Engineer: The target is a STAS domain-containing protein from Desulfonatronovibrio, possibly just one domain of it.

Target sequence: MANFEVSSDSTKAVMNLQGNLNVEHASELHRMILETLQKHEVVQIDMSNVESVDLTFLQLVCALYKEAVRGGKRLIFEPIPHRIVKKAEKMGFTEEYTGGYFWKGDVDA

Starting minibinder: GDEEYDVIDDLLEAIQDFKNVDDEVNKVLAFKLSKAAKLIIELKEGKDKEEVKKKQEKLDEKAEKKFSKVFEKIRKKKEKS

Computed backbone of the complex, before any changes:
Amino acid sequence: MANFEVSSDSTKAVMNLQGNLNVEHASELHRMILETLQKHEVVQIDMSNVESVDLTFLQLVCALYKEAVRGGKRLIFEPIPHRIVKKAEKMGFTEEYTGGYFWKGDVDA
Amino acid sequence: GDEEYDVIDDLLEAIQDFKNVDDEVNKVLAFKLSKAAKLIIELKEGKDKEEVKKKQEKLDEKAEKKFSKVFEKIRKKKEKS
């Protein structure tokens, strides 16, 4: 389940996601994030309260990054719980391995 | 359009551009996409959510195992450079 919050800057939105971001919610997440990208130049996804993700959500992140680039928009996932970054890495979902279409993560810091 | 088919279309388009990564990594990133799309449709059709969740968990496990083998190859290459 996801909550939506817009920052005071009308060109940037912050979406606070929480709970389980998975195949059950993929269509809803796709729609909400794309609609927000259409209305703002920058969309930040706050994942601090996210409990879990699955393969479908990780593939969705790649698709959302490509849609953001196509629309000339900037998509940022921050903050991301470390356990979720590690799960994505175990499946090969990193900025490096996707050719730039995934969150940066903190791989060397 | 129908939200489920819209997300599936976007997922399919994302996979087509993975050609710029290592072929073995690309195979893992695209791994089981058609089965994930089927699970999205099963939920739209009213399939039991717990059964779909179990199927998704198995896909996650398979993706991790598949990438673990590929990752060892990539890591060894990086250690040589």
């Amino acid at each position: 389940m996801a909550n939506f919050e817009v920052s005071s800057d009308s060109t940037k939105a912050v979406m606070n996601l929480q709970g389980n971001l998975n195949v059950e919610h993929a269509s809803e997440l796709h729609r909400m994030i794309l609609e927000t990208l259409q209305k703002h130049e920058v969309v930040q996804i706050d994942m601090s309260n996210v409990e879990s993700v699955d393969l479908t959500f990780l593939q969705l992140v790649c698709a959302l990054y490509k849609e953001a680039v196509r629309g000339g928009k900037r998509l940022i996932f921050e903050p991301i719980p470390h356990r979720i970054v590690k799960k994505a890495e175990k499946m090969g979902f990193t900025e490096e391995y996707t050719g730039g279409y995934f969150w940066k993560g903190d791989v060397d810091a | 359009g129908d939200e489920e088919y819209d997300v599936i279309d976007d997922l399919l388009e994302a996979i087509q551009d993975f050609k710029n990564v290592d072929d073995e990594v690309n195979k893992v990133l695209a791994f089981k996409l058609s089965k994930a799309a089927k699970l999205i449709i099963e939920l739209k059709e009213g399939k039991d959510k717990e059964e779909v969740k179990k199927k998704q968990e198995k896909l996650d496990e398979k993706a991790e195992k598949k990438f673990s083998k590929v990752f060892e190859k990539i890591r060894k290459k990086k250690e040589k450079s």

Where does the binder sit?

Analyst: Its three helices cover a mostly helical site, including the target's hydrophobic Leu55, Met91 and Phe93 and charged Glu24, Lys66 and Glu67. All structures and binding effects here are computed, not measured. Each round mutates the incumbent, the best binder so far.

Engineer: Does K49S with K78Y do anything to predicted binding?

Analyst: Yes, it weakens it greatly. In helix 3, Lys49 forms a salt bridge with target Glu24, and Lys78 with target Glu96. Neither replacement is charged, and the mutant has no reliable placement. Either loss could matter.

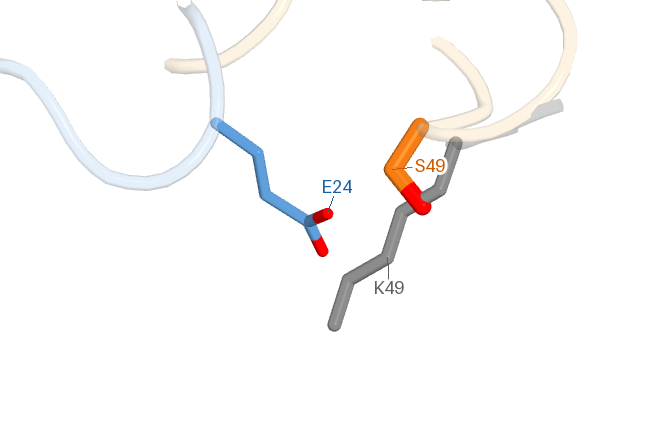
K49S beside target Glu24, with the old side chain gray, the new one orange and target residues blue. Only one of the repeated predictions is pictured each time, with dashes for its possible hydrogen bonds; the discussion ignores those that don't recur across predictions.

Engineer: Is predicted binding impaired by D10Y, D60T and A63R together?

Analyst: Yes, severely. Asp10 hydrogen-bonds to target His30, Asp60 engages the target's Leu55 backbone and Lys87, and Ala63 rests against target Leu55 and Met91. Arginine plausibly suits that greasy spot poorly, but the mutant's placement is too uncertain to assign blame.

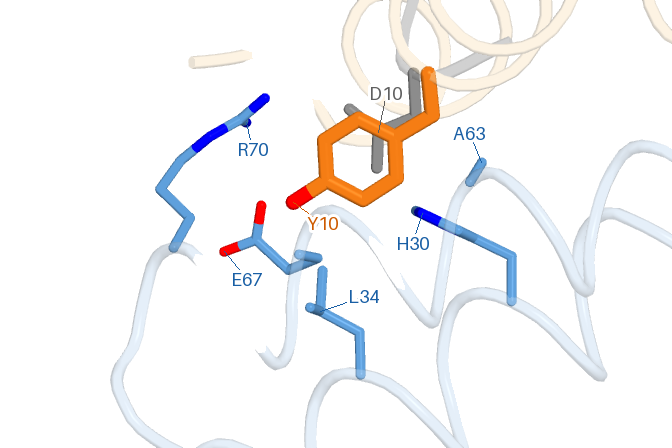
D10Y near target His30, Ala63 and Glu67.

Engineer: Would you expect E3Y, V7P and L11I to push affinity up or down?

Analyst: Down, in the prediction. In helix 1, Glu3 pairs with target Arg31, Val7 meets target Ser27 and His30, and Leu11 meets target Gln59 and Leu60. No dependable arrangement emerges afterward. Proline disrupts helices, making it a suspect.

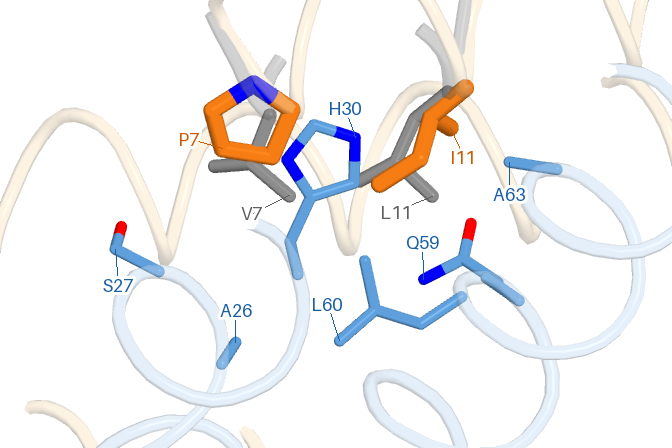
V7P and L11I near target Ser27, His30, Gln59 and Leu60.

Engineer: Tell me whether V7F, D10Y and V21I affect modelled binding.

Analyst: They seem to: it weakens. Phe7 additionally reaches target Ala26 and Leu60, while loop residue 21 still touches target Tyr97. Tyr10 hydrogen-bonds to the target's Ala63 backbone instead of His30. Losing that histidine bond, or Glu3's bridge to target Arg31, may outweigh the added packing.

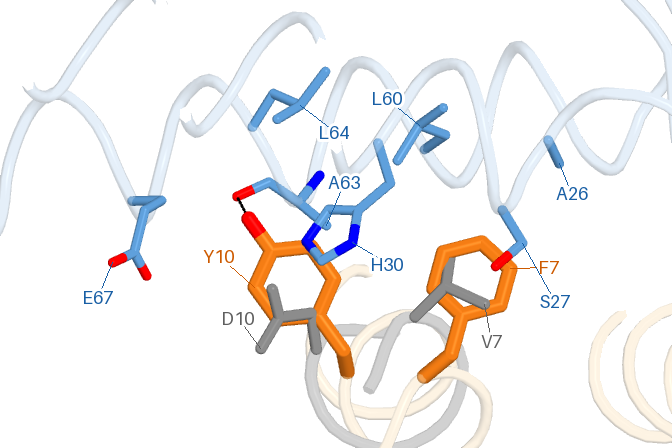
D10Y and V7F near target Ala26, His30, Leu60 and Ala63.

Engineer: Does D17E change predicted binding at all?

Analyst: Not really, it's neutral. The longer acid in helix 1 keeps the salt bridge to target Lys66 and also touches target Tyr101. Either length apparently serves. The starting design remains the incumbent.

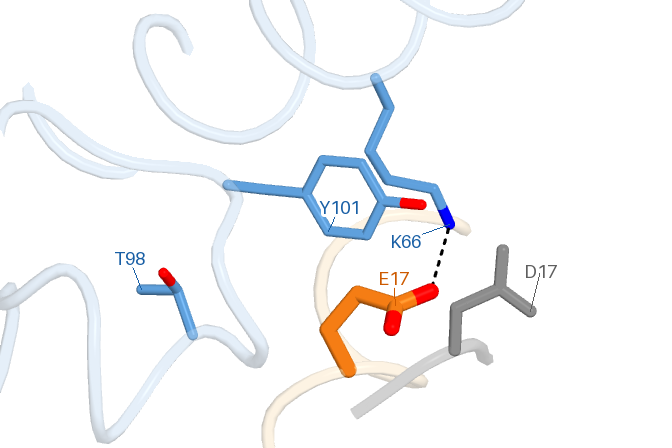
D17E near target Lys66 and Tyr101.

Engineer: Is binding expected to suffer from Q56A?

Analyst: Not at all; the prediction improves, and this becomes the incumbent. In helix 3, Gln56 touches target Val23 and Asp54 and hydrogen-bonds to target Thr56. Alanine retains only Val23, and the binder shifts, bringing Ala14 against target Cys62 and Phe18 against target Phe93. A smaller side chain may allow better seating, even at the price of a hydrogen bond.

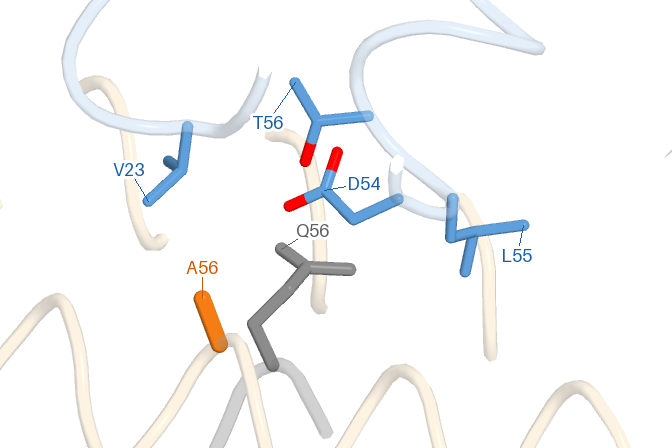
Q56A near target Val23, Asp54 and Thr56.

Engineer: In your opinion, does L33I move predicted affinity up or down?

Analyst: Down. Leu33, in helix 2, lies against target Leu55 and Gln59; isoleucine keeps only Gln59. The binder's Ala36, Ile40 and Leu43 lose contacts too. Branching nearer the backbone probably disturbs the fit along this helix.

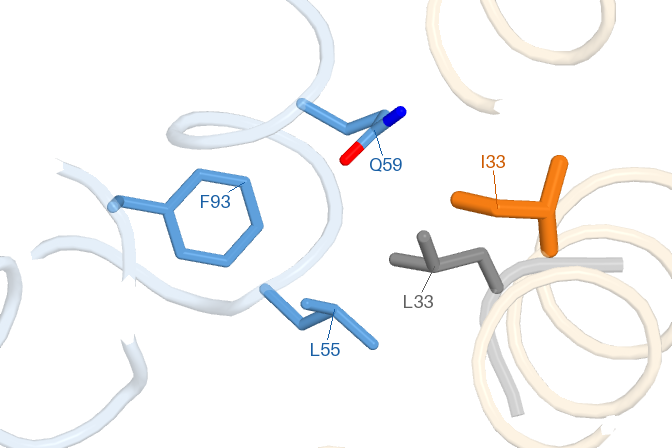
L33I near target Leu55, Gln59 and Phe93.

Engineer: Tell me whether K19D with K53H affects computed binding.

Analyst: It appears to: binding weakens sharply, with no convincing placement left. Lys19, in helix 1, touches target Gly99 and shares a backbone hydrogen bond with target Tyr97. Lys53, in helix 3, only grazes target Glu24. Removing positive charge might matter, but these contacts don't explain so large a drop.

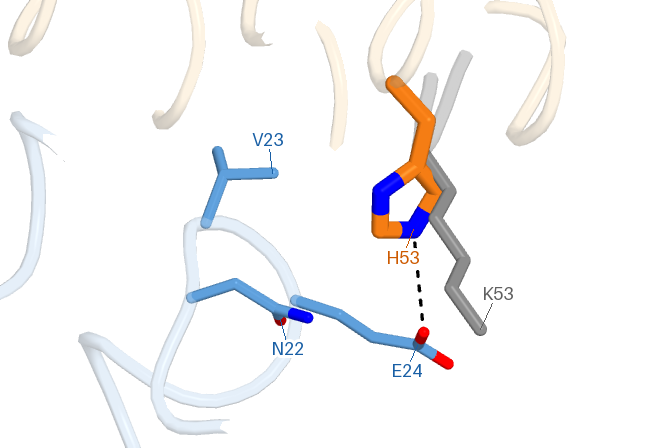
K53H near target Val23 and Glu24.

Engineer: Do V7L and A14L do anything to predicted binding?

Analyst: Yes, they strengthen it, and both are carried forward. Val7 here touches only target His30; leucine adds Ala26 and Ser27. Leu14 keeps target Cys62 but gives up Ala63, and the binder's Asn26 gains a hydrogen bond to the target's Tyr97 backbone. Leucine favors helices and may fill this face better, though the credit can't be divided.

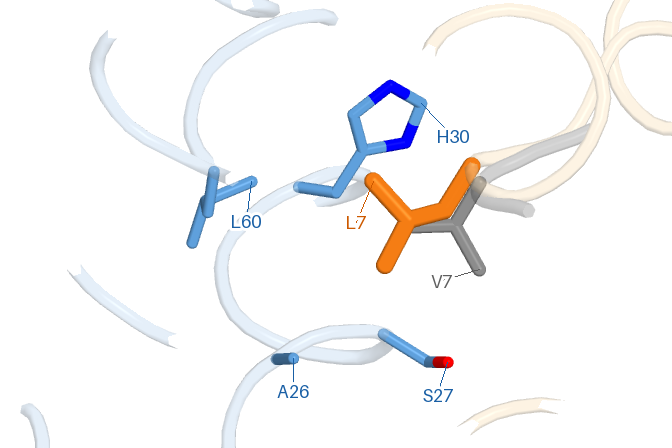
V7L near target Ala26, Ser27 and His30.

Engineer: Is modelled binding impaired by N26F with F67I?

Analyst: Yes, heavily. In helix 2, Phe26 cannot make asparagine's hydrogen bond to the target's Tyr97 backbone and finds no lasting contact. In helix 3, Ile67 keeps target Met91 and adds Leu55. That points tentatively to position 26.

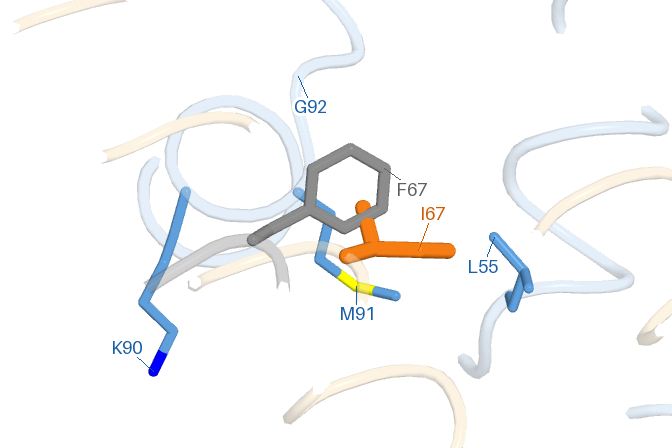
F67I near target Leu55 and Met91.

Engineer: Which way do L33S and F67A push predicted affinity?

Analyst: Far down. Leu33 nestles against target Leu55, Gln59 and Phe93, whereas serine merely brushes Gln59. Ala67 still touches target Met91, with much less bulk. Both probably leave the hydrophobic patch underfilled.

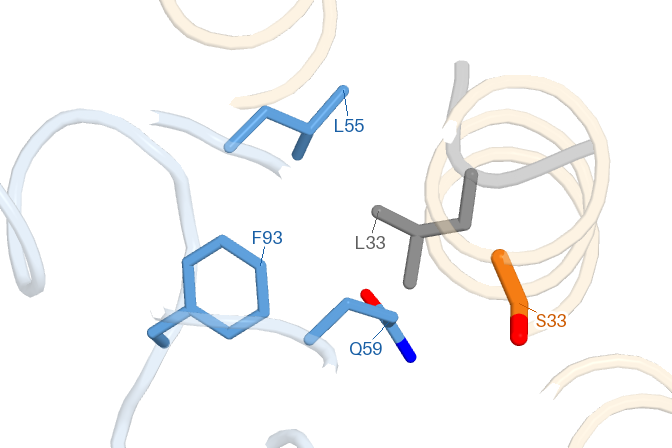
L33S near target Leu55, Gln59 and Phe93.

Engineer: Tell me whether D6K, F67I and K80A affect predicted binding.

Analyst: They seem to: it improves, giving a new incumbent. Asp6, in helix 1, hardly reaches target His30; lysine touches target Leu34 and forms a salt bridge with target Glu67, despite nearby Arg70. Ile67 keeps target Met91, and position 80 has no persistent contact either way. The new bridge is a plausible cause, though not isolated. F67I is evidently tolerable here, which strengthens the case against N26F.

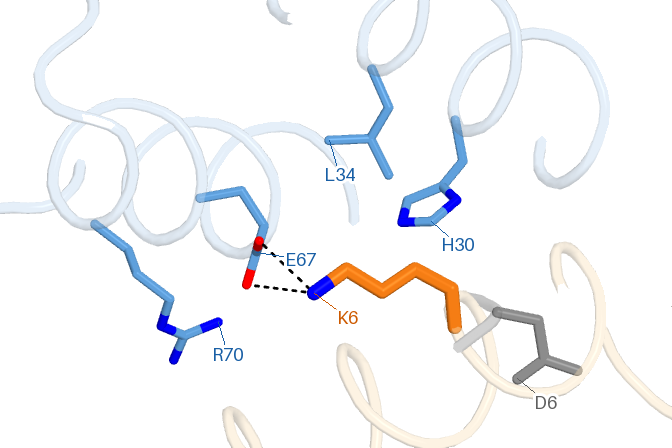
D6K near target Leu34, Glu67 and Arg70.

Engineer: Does A36G with I40V alter computed binding?

Analyst: Yes, it weakens it substantially. In helix 2, Ala36 touches target Leu55, and Ile40 touches target Ala26 and Thr56. The smaller replacements only skim the surface, and glycine may also loosen the helix.

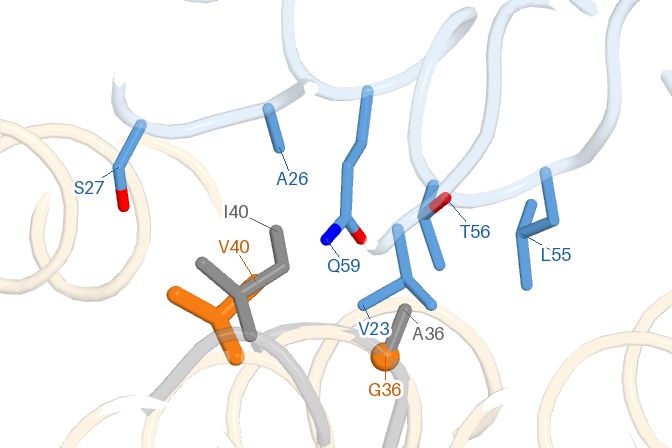
I40V and A36G near target Ala26, Leu55 and Thr56.

Engineer: Is predicted binding impaired by E3S?

Analyst: No, it's preserved, and the incumbent stays. Glu3 now touches target Arg31 but also sits near the like-charged target Glu35. Serine engages neither, so attraction and repulsion may have been cancelling.

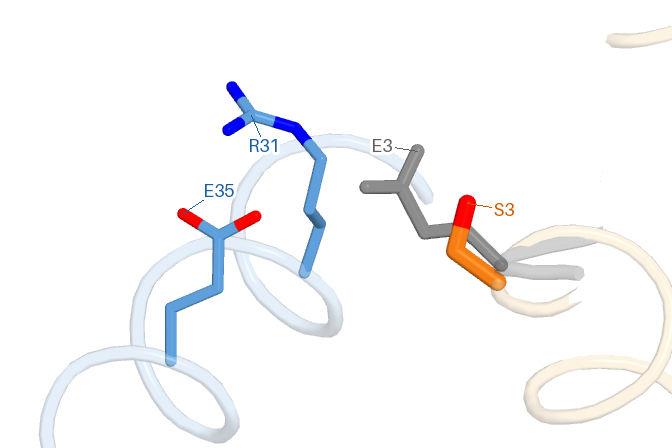
E3S near target Arg31 and Glu35.

Engineer: I'd welcome your opinion on whether L7M with D10S raises or lowers predicted affinity.

Analyst: It lowers it a great deal. Met7 keeps target Ser27 and His30 and adds Ala26. Ser10, however, loses the hydrogen bond to target His30, and the binder's Lys6 loses its bridge to target Glu67. Asp10 may organize this corner despite that neighboring acid, although it is never changed alone.

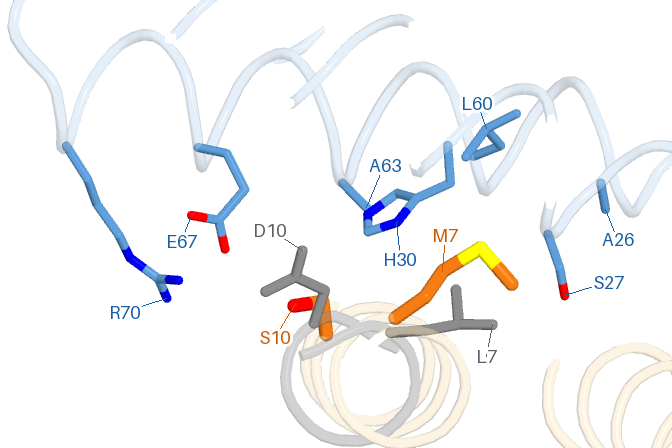
L7M and D10S near target Ser27, His30 and Glu67.

Engineer: Tell me whether L29M with F71Y affects modelled binding.

Analyst: It doesn't appear to, so neither is kept. In helix 2, Met29 covers target Gly92 and Phe93 as leucine does. In helix 3, Tyr71 keeps target Tyr97, trades Gly92 for Lys90 and hydrogen-bonds to the target's Glu89 backbone, without evident net benefit.

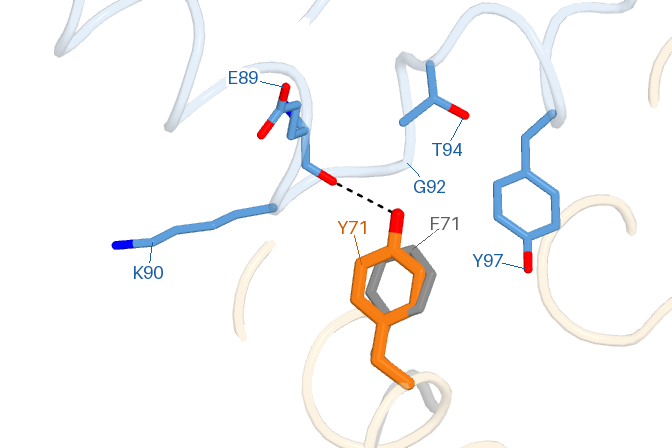
F71Y near target Glu89, Lys90 and Tyr97.

Engineer: Does L29M with A36G do anything to predicted binding?

Analyst: Yes, it weakens it. Met29 again keeps its contacts, while Gly36 again loses target Leu55. Since methionine is tolerated alongside F71Y, glycine is the likelier cause.

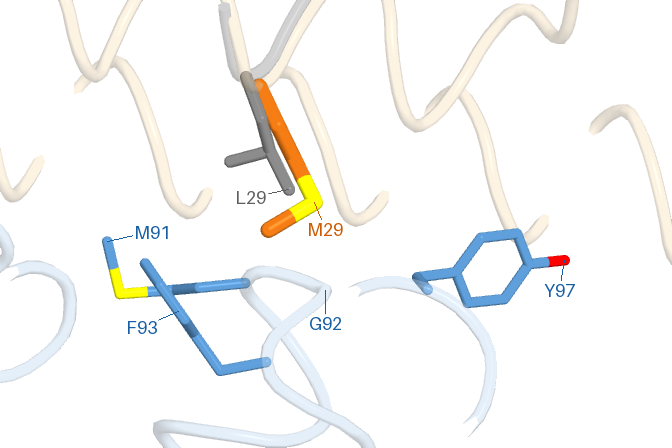
L29M near target Gly92 and Phe93.

Engineer: Which design is best overall?

Analyst: The one carrying D6K, V7L, A14L, Q56A, F67I and K80A. It is predicted to bind far better than the start, with a confidently modelled interface.

Final sequence: GDEEYKLIDDLLELIQDFKNVDDEVNKVLAFKLSKAAKLIIELKEGKDKEEVKKKAEKLDEKAEKKISKVFEKIRKKKEAS

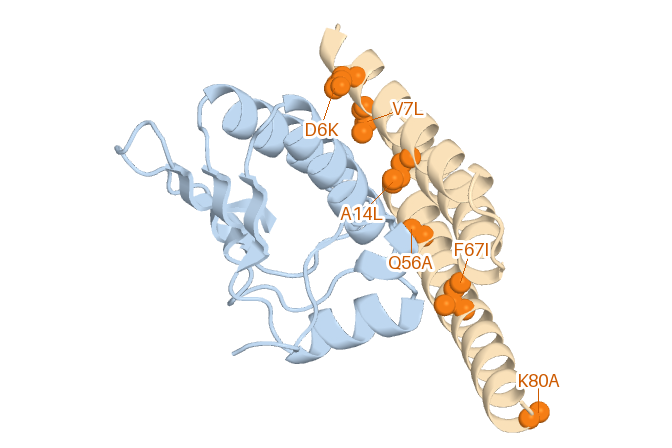
The final complex, with the target pale blue, the binder pale orange and side chains that differ from the start as orange spheres.

Engineer: So what does this target want from a binder?

Analyst: The predictions favor well-fitted hydrophobic side chains around target Leu55, Met91 and Phe93: leucine at binder position 33, alanine at 36, leucine or methionine at 29, and isoleucine or phenylalanine at 67. They also favor alanine at 56, facing target Val23, and, with credit shared among mutations, leucines at 7 and 14 and isoleucine at 40.

Around that core, the favored polar contacts appear to be Asp10 with target His30, Lys6 with target Glu67, Asn26 with the target's Tyr97 backbone, and an acid at 17 with target Lys66. Asp60 and the lysines at 49 and 53 seem worth keeping, though none is changed alone. Position 3 is forgiving.

The predictions discourage isoleucine at 33 and, less directly, proline or glycine in the contacting helices, shrinking the hydrophobic core, and trading those hydrogen bonds for aromatic bulk.